# Interface edits in a nanobody designed against a KTSC domain-containing protein

The target was a KTSC domain-containing protein from Pseudomonadota.

Target sequence: MEMNYVDSKSVDQIGYDEETSECHVIFKKSGHYVYSEVIPDVWEQFQNADSKGIFVNEEFKKKAYPCRKL

Starting nanobody (VHH) sequence, numbered sequentially along the chain: DVQLVESGGGLVQPGGSLRLSCAASGFISGIDIDGWFRQAPGKEREFIGSIVVRNGETVYAVSEKGRFTISRDNSKNTLYLQMNSLRPEDTAVYYCAADVKRRGISTNYWGQGTLVTVSS

All structures were computed, and the effect of each edit was inferred from the predicted interface rather than measured.

## CDR1 and CDR3 at the target's C-terminus

Round 1 introduced D99V in CDR3, where the binder's Asp99 had formed a salt bridge with target Arg68. The edit was predicted to improve binding, and the variant became the incumbent, the design on which further edits were made. Val99 lay against target Arg68 and Leu70, and binder Lys101 also settled against Arg68. Nonpolar packing here probably outweighed the lost charge pair.

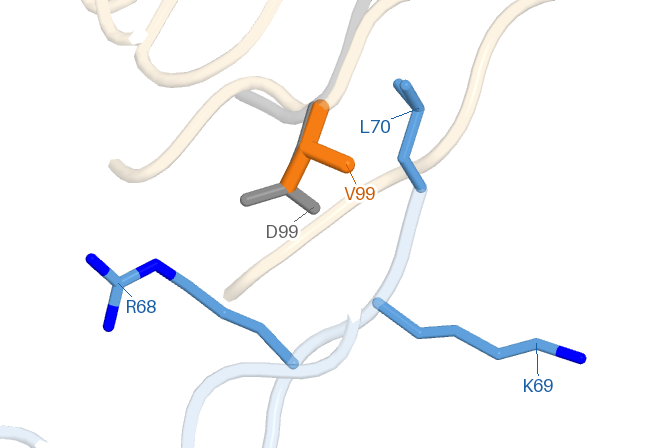
D99V beside target Arg68, Lys69 and Leu70, with the old side chain in gray, the new one in orange and target residues in blue. Throughout, dashed lines are the polar contacts of just the one model drawn; the text follows the consensus of the predictions, so the two can differ.

In round 2, G35W replaced a CDR1 glycine that only grazed target Leu70. Predicted binding was severely impaired, and the incumbent was kept. The variant could not be placed reliably on the target, possibly because there was no room for an indole ring beside Leu70.

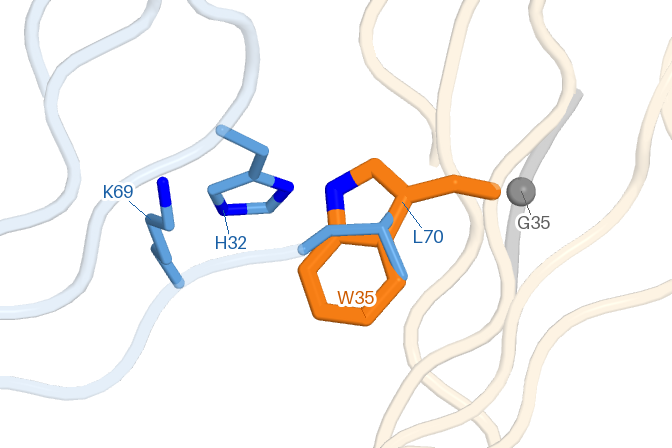
G35W laid onto the earlier design's pose, with target His32, Lys69 and Leu70.

Round 3 tested D32E in CDR1, where Asp32 rested against target Arg68 and formed a salt bridge with it. The edit was predicted to impair binding and was dropped. Glu32 preserved the salt bridge but not the packing, and binder Ala97 lost contact with target Leu70. The longer side chain may have held the same charge in a less suitable geometry.

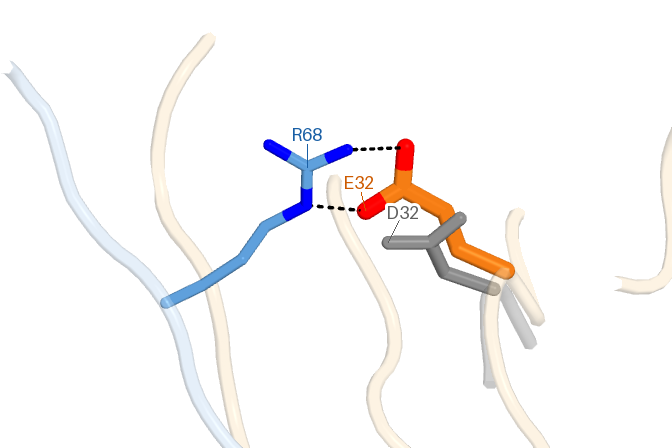
D32E shown with target Arg68.

The edit in round 4, A97F, enlarged a CDR3 alanine that sat against target Leu70. A large impairment of binding was predicted, so Ala97 stayed. No dependable arrangement of the complex emerged. A methyl group may already have filled the space available next to the leucine.

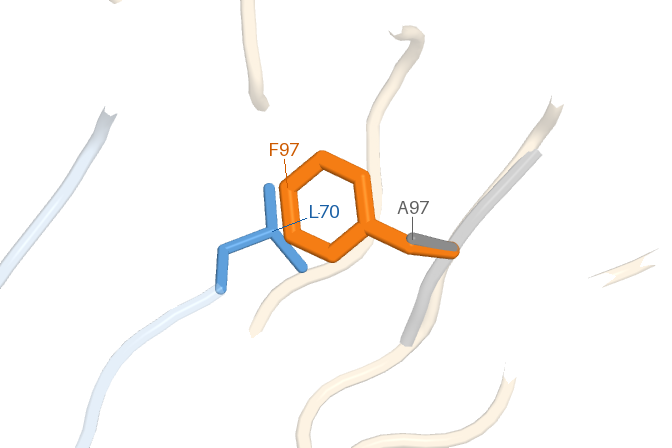
A97F superimposed on the earlier design's pose, with target Leu70.

## CDR2 and the two ends of the target chain

Round 5 combined V52Q in CDR2 with N108E in CDR3. Val52 had lightly brushed target Met1, His24 and His32, while Asn108 had hydrogen-bonded to the backbone of target Lys69. Together the edits were predicted to impair binding greatly, and neither was kept. The binding mode became uncertain. Burying a polar glutamine or losing the asparagine's hydrogen-bond donor could each have been costly, but the effects could not be separated.

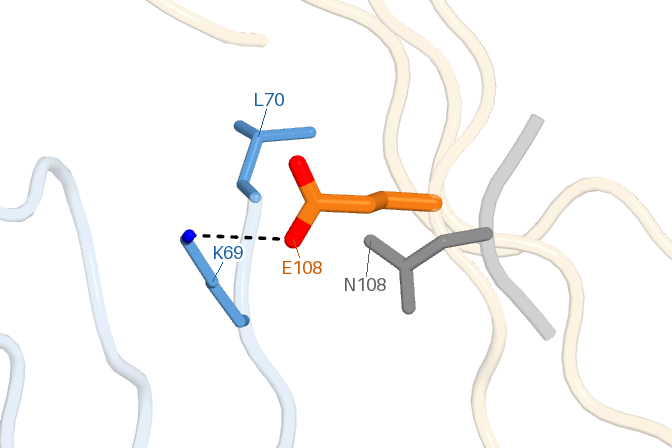
N108E shown with target Lys69 and Leu70.

In round 6, E57T shortened a CDR2 side chain that lay against target Met1. Predicted binding improved greatly, and this variant became the incumbent. Thr57 kept the packing and added a hydrogen bond to the Met1 backbone. Nearby, binder Val52 gained contact with target His24, binder Arg54 with target Thr20, and binder Asn55 hydrogen-bonded to target Asp17, although binder Asp32 no longer packed against target Arg68. Threonine's compact pairing of a hydroxyl and a methyl group probably helped the whole loop seat.

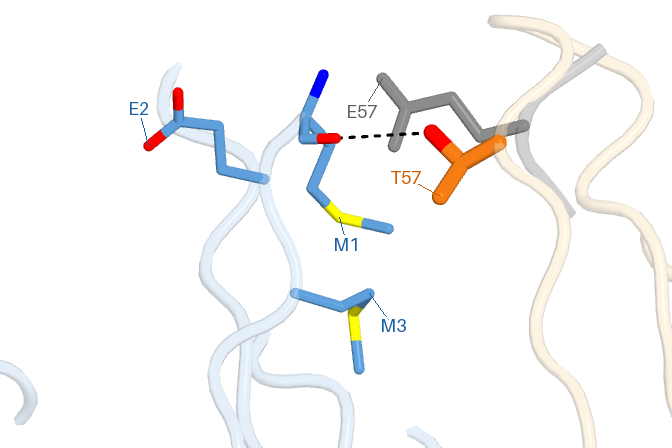
E57T shown with target Met1, Glu2 and Met3.

Round 7 made T57W, replacing the threonine that both touched target Met1 and bonded to its backbone. The edit was predicted to impair binding sharply and was discarded. Trp57 reached target Met1, Met3, His24 and His32 but lacked the backbone hydrogen bond. The binder's Val52, Asn55 and Ala97 also lost their respective contacts with target His24, Asp17 and Leu70. The ring apparently gained surface at the expense of the surrounding fit.

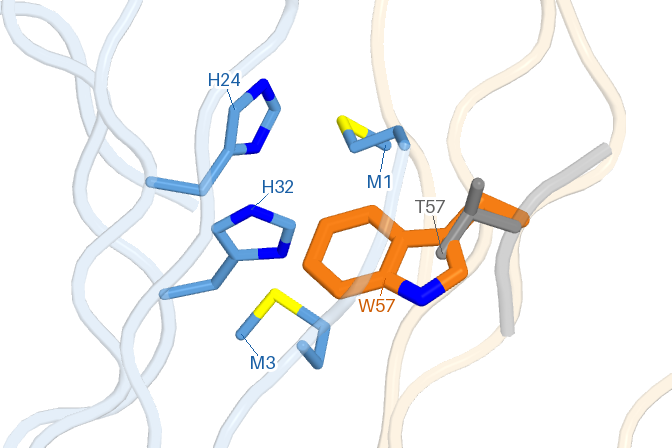
T57W among target Met1, Met3, His24 and His32.

Round 8 examined V59F in CDR2, where Val59 nestled against target Met3 and Ile26. Modelled binding was impaired, and the incumbent stood. Phe59 kept those partners and extended to target Met1, Gln13, His24 and His32, and binder Phe47, Thr57 and Val62 gained contacts too. However, the hydrogen bond from Thr57 to the target backbone disappeared, as did the packing of binder Val52 and Arg54 against target His24 and Thr20. As in round 7, a bulky ring seemed to unseat CDR2.

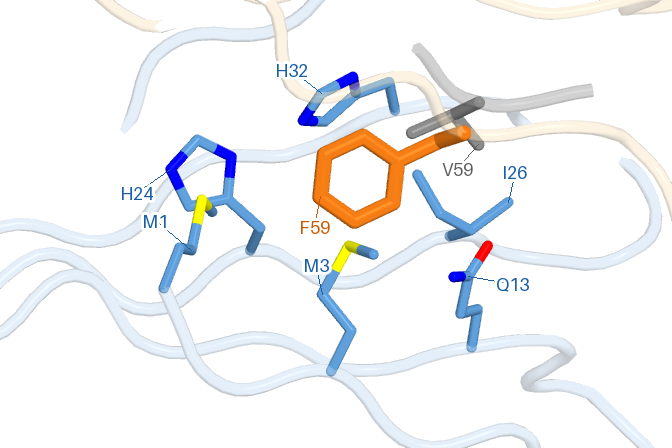
V59F among target Met1, Met3, Gln13, His24, Ile26 and His32.

## The surface around target Arg68 and Leu70

In round 9, G35N placed an amide side chain on the CDR1 glycine at the edge of target Leu70. This was predicted to impair binding severely, and glycine was retained. The complex had no well-defined pose. Since asparagine and tryptophan fared alike despite their different chemistry, the position probably needed either glycine's small size or its backbone flexibility.

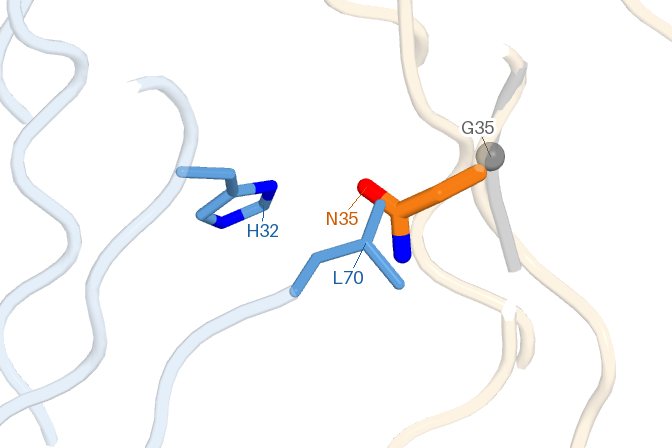
G35N laid onto the earlier design's pose, with target His32 and Leu70.

Round 10 tested V99E at the CDR3 valine lying against target Arg68 and Leu70. Predicted binding was essentially unchanged, and Val99 remained. Glu99 formed a salt bridge with target Arg68 and packed along Arg68, Lys69 and Leu70, while binder Ala97 lost its Leu70 contact. Glutamate's extra methylene may have supplied packing that the original aspartate lacked, suggesting that negative charge itself was acceptable here.

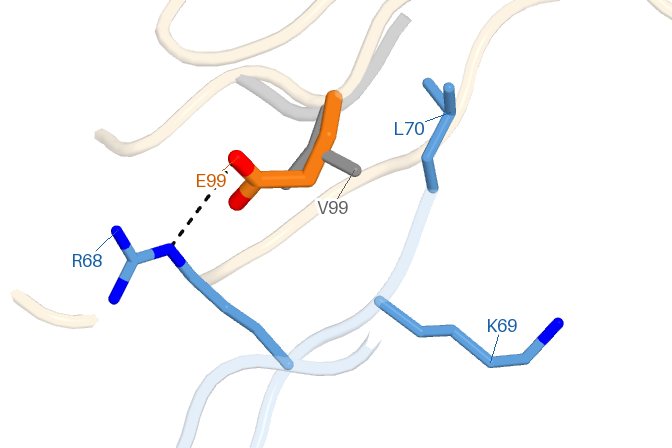
V99E beside target Arg68, Lys69 and Leu70.

Round 11 paired D34M in CDR1 with S106A in CDR3. Asp34 had made only glancing contact with target Leu70, and Ser106 had rested on target Arg68. The pair was predicted to improve binding, and both edits entered the incumbent. Met34 and Ala106 made much the same contacts as their predecessors, and binder Asp32 regained its packing against Arg68. Less polar side chains may have been easier to bury, but the contacts explained little, and neither edit could be credited alone.

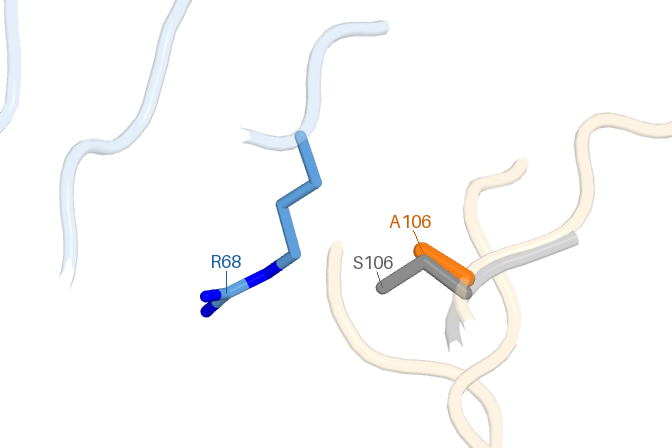
S106A shown with target Arg68.

In round 12, D32W replaced the CDR1 aspartate that packed against target Arg68 and paired with its charge. Binding was predicted to be greatly impaired, so the edit was rejected. Trp32 touched target Glu22, Val34 and Arg68 but could form no salt bridge. Binder Ala97 parted from target Leu70, and binder Lys101 from Arg68. The added surface apparently could not compensate for the missing charge and disturbed neighbors.

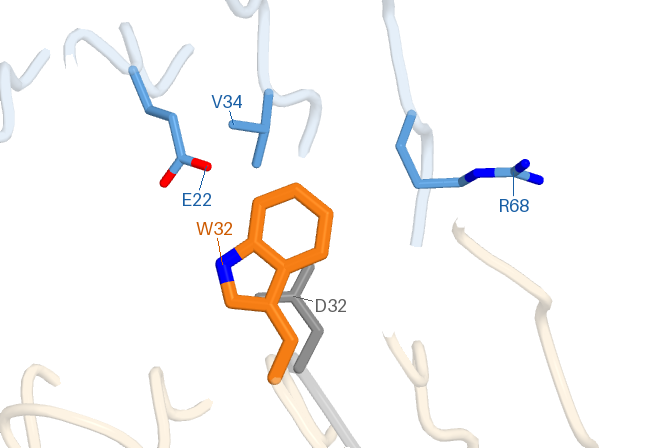
D32W beside target Glu22, Val34 and Arg68.

## Polar contacts with target His32, Arg68 and Met1

Round 13 introduced S50Q in CDR2, where Ser50 hydrogen-bonded to target His32. The prediction was a severe impairment of binding, and the incumbent was unchanged. The variant had no reliable docked position. Glutamine can also form hydrogen bonds, but it was probably too long for this site.

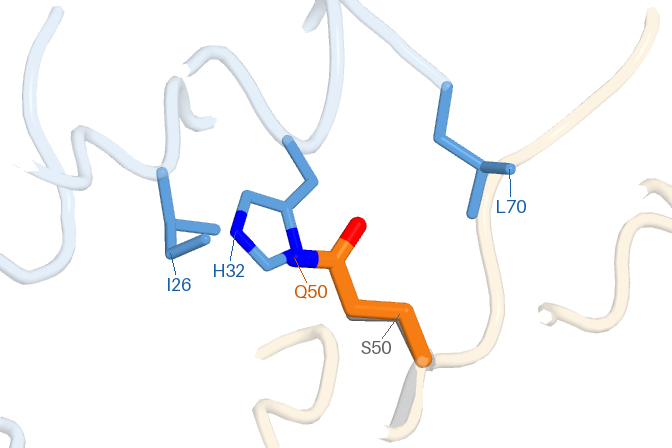
S50Q superimposed on the earlier design's pose, with target Ile26, His32 and Leu70.

Round 14 tried S50L, exchanging the same hydrogen-bond partner of target His32 for a hydrophobic residue. This edit was also predicted to impair binding greatly and was set aside. The binder's placement was again uncertain. With both a polar and a nonpolar replacement disfavored, serine's small size, perhaps together with its hydroxyl, seemed important.

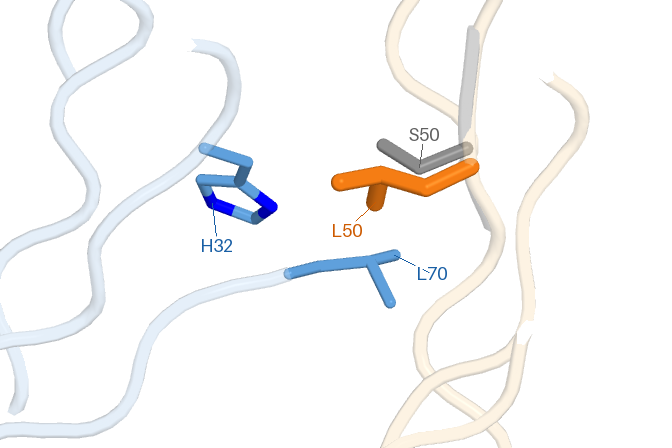
S50L shown with target His32 and Leu70.

In round 15, D32A trimmed the CDR1 side chain that lay against target Arg68 in a salt bridge. Computed binding was heavily impaired, and Asp32 was kept. No trustworthy pose was obtained. Alanine and tryptophan both cost more than glutamate had, suggesting that negative charge mattered most here and that aspartate's length refined the fit.

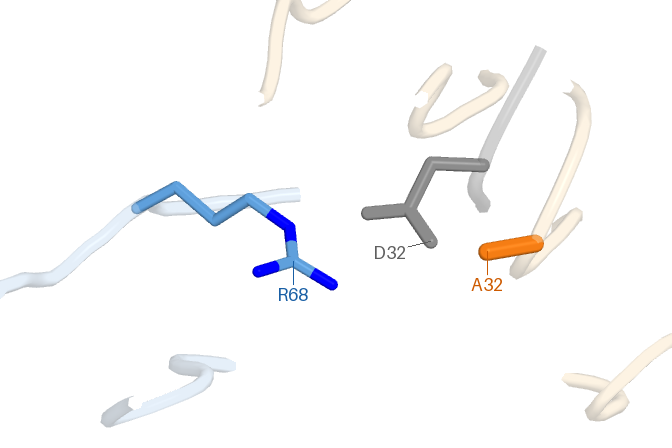
D32A shown with target Arg68.

Round 16 made T57S, removing the methyl group from the CDR2 threonine that packed against target Met1 and bonded to its backbone. The edit was predicted to impair binding and was not carried forward. Ser57 only skimmed Met1, without the hydrogen bond. Binder Val52 lost contact with target His24, although binder Val62 gained contact with target Asp12. The methyl group had probably both supplied packing and oriented the hydroxyl.

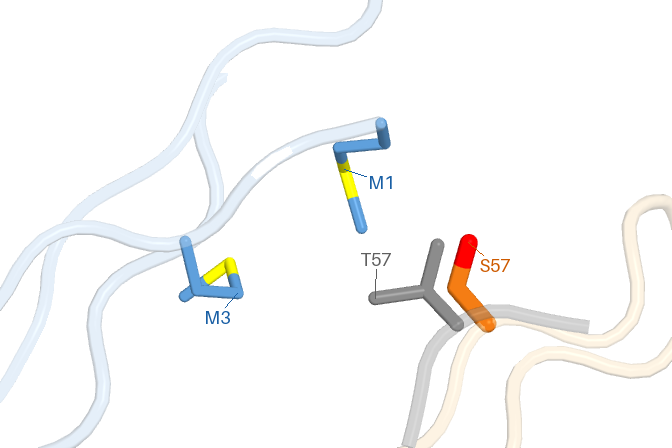
T57S beside target Met1 and Met3.

Round 17 combined T57I and V99E. Thr57 had held target Met1 through packing and a backbone hydrogen bond, and Val99 had contacted target Arg68 and Leu70. A large impairment of binding was predicted, and the incumbent remained. Ile57 touched Met1 without a hydrogen bond, Glu99 packed and formed a salt bridge with Arg68, and binder Asp32 lost its packing there. Because V99E alone had been neutral in an earlier incumbent, the missing hydroxyl at position 57 was the likelier cause, though a joint effect was not excluded.

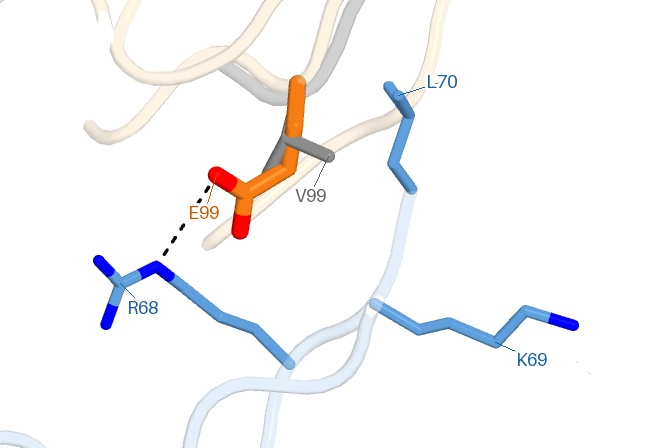
V99E shown with target Arg68, Lys69 and Leu70.

In round 18, K101D reversed a charge in CDR3. Lys101 had formed a salt bridge with target Glu22 while lying against the similarly charged target Arg68. The edit left predicted binding about the same and was not adopted. Asp101 made no consistent target contact, and binder Val99 shifted from target Arg68 and Leu70 to Lys69. The lost attraction and the relieved repulsion may have roughly cancelled.

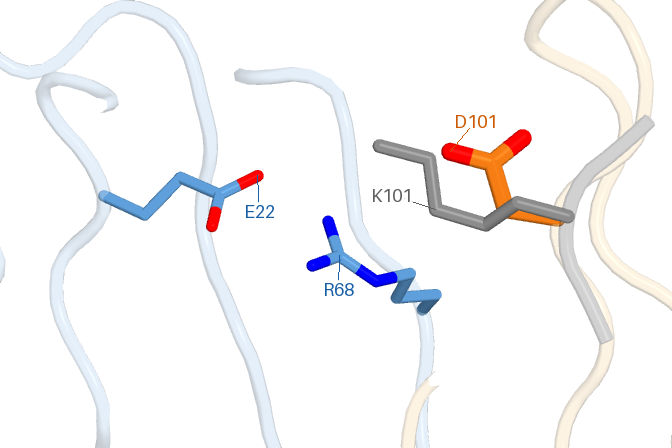
K101D shown with target Glu22 and Arg68.

## The interface as a whole

The highest-ranked design was the incumbent from round 11, carrying D34M, E57T, D99V and S106A. Its predicted binding was greatly improved over the start, and its interface was modelled with confidence.

Final nanobody sequence: DVQLVESGGGLVQPGGSLRLSCAASGFISGIDIMGWFRQAPGKEREFIGSIVVRNGTTVYAVSEKGRFTISRDNSKNTLYLQMNSLRPEDTAVYYCAAVVKRRGIATNYWGQGTLVTVSS

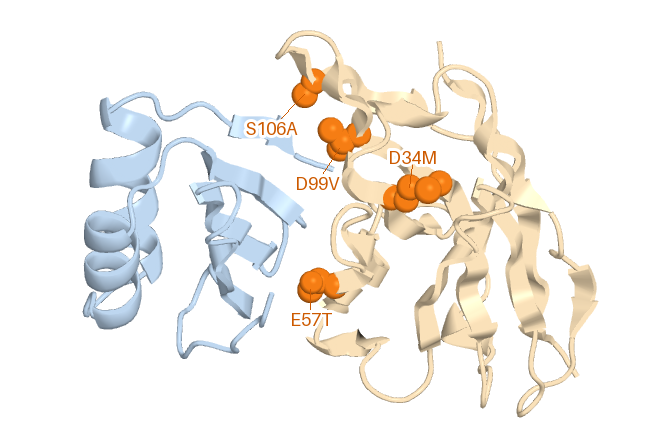
The whole final complex, with the target in pale blue, the binder in pale orange and side chains that differ from the start as orange spheres.

At the target's C-terminus, the predictions favored a short acidic residue, binder Asp32, opposite target Arg68, and very small residues, binder Gly35 and Ala97, beside target Leu70. Binder position 99 did better with valine or glutamate than with aspartate, probably through packing. Met34 and Ala106 were favored as a pair, whereas the charge at binder position 101 mattered little.

In CDR2, the predictions favored compact side chains: Ser50 to hydrogen-bond with target His32, Thr57 to pack against target Met1 and bond to its backbone, and Val59 to cover target Met3 and Ile26. Other modelled contacts, including the salt bridges from binder Arg54 to target Asp17 and Glu19, were not tested by editing. The changes to avoid were removing the charge at binder position 32, enlarging positions 35, 50 or 97, giving up either the hydroxyl or the methyl of Thr57, and placing large aromatic rings at 32, 57 or 59, where they touched more of the target yet impaired predicted binding.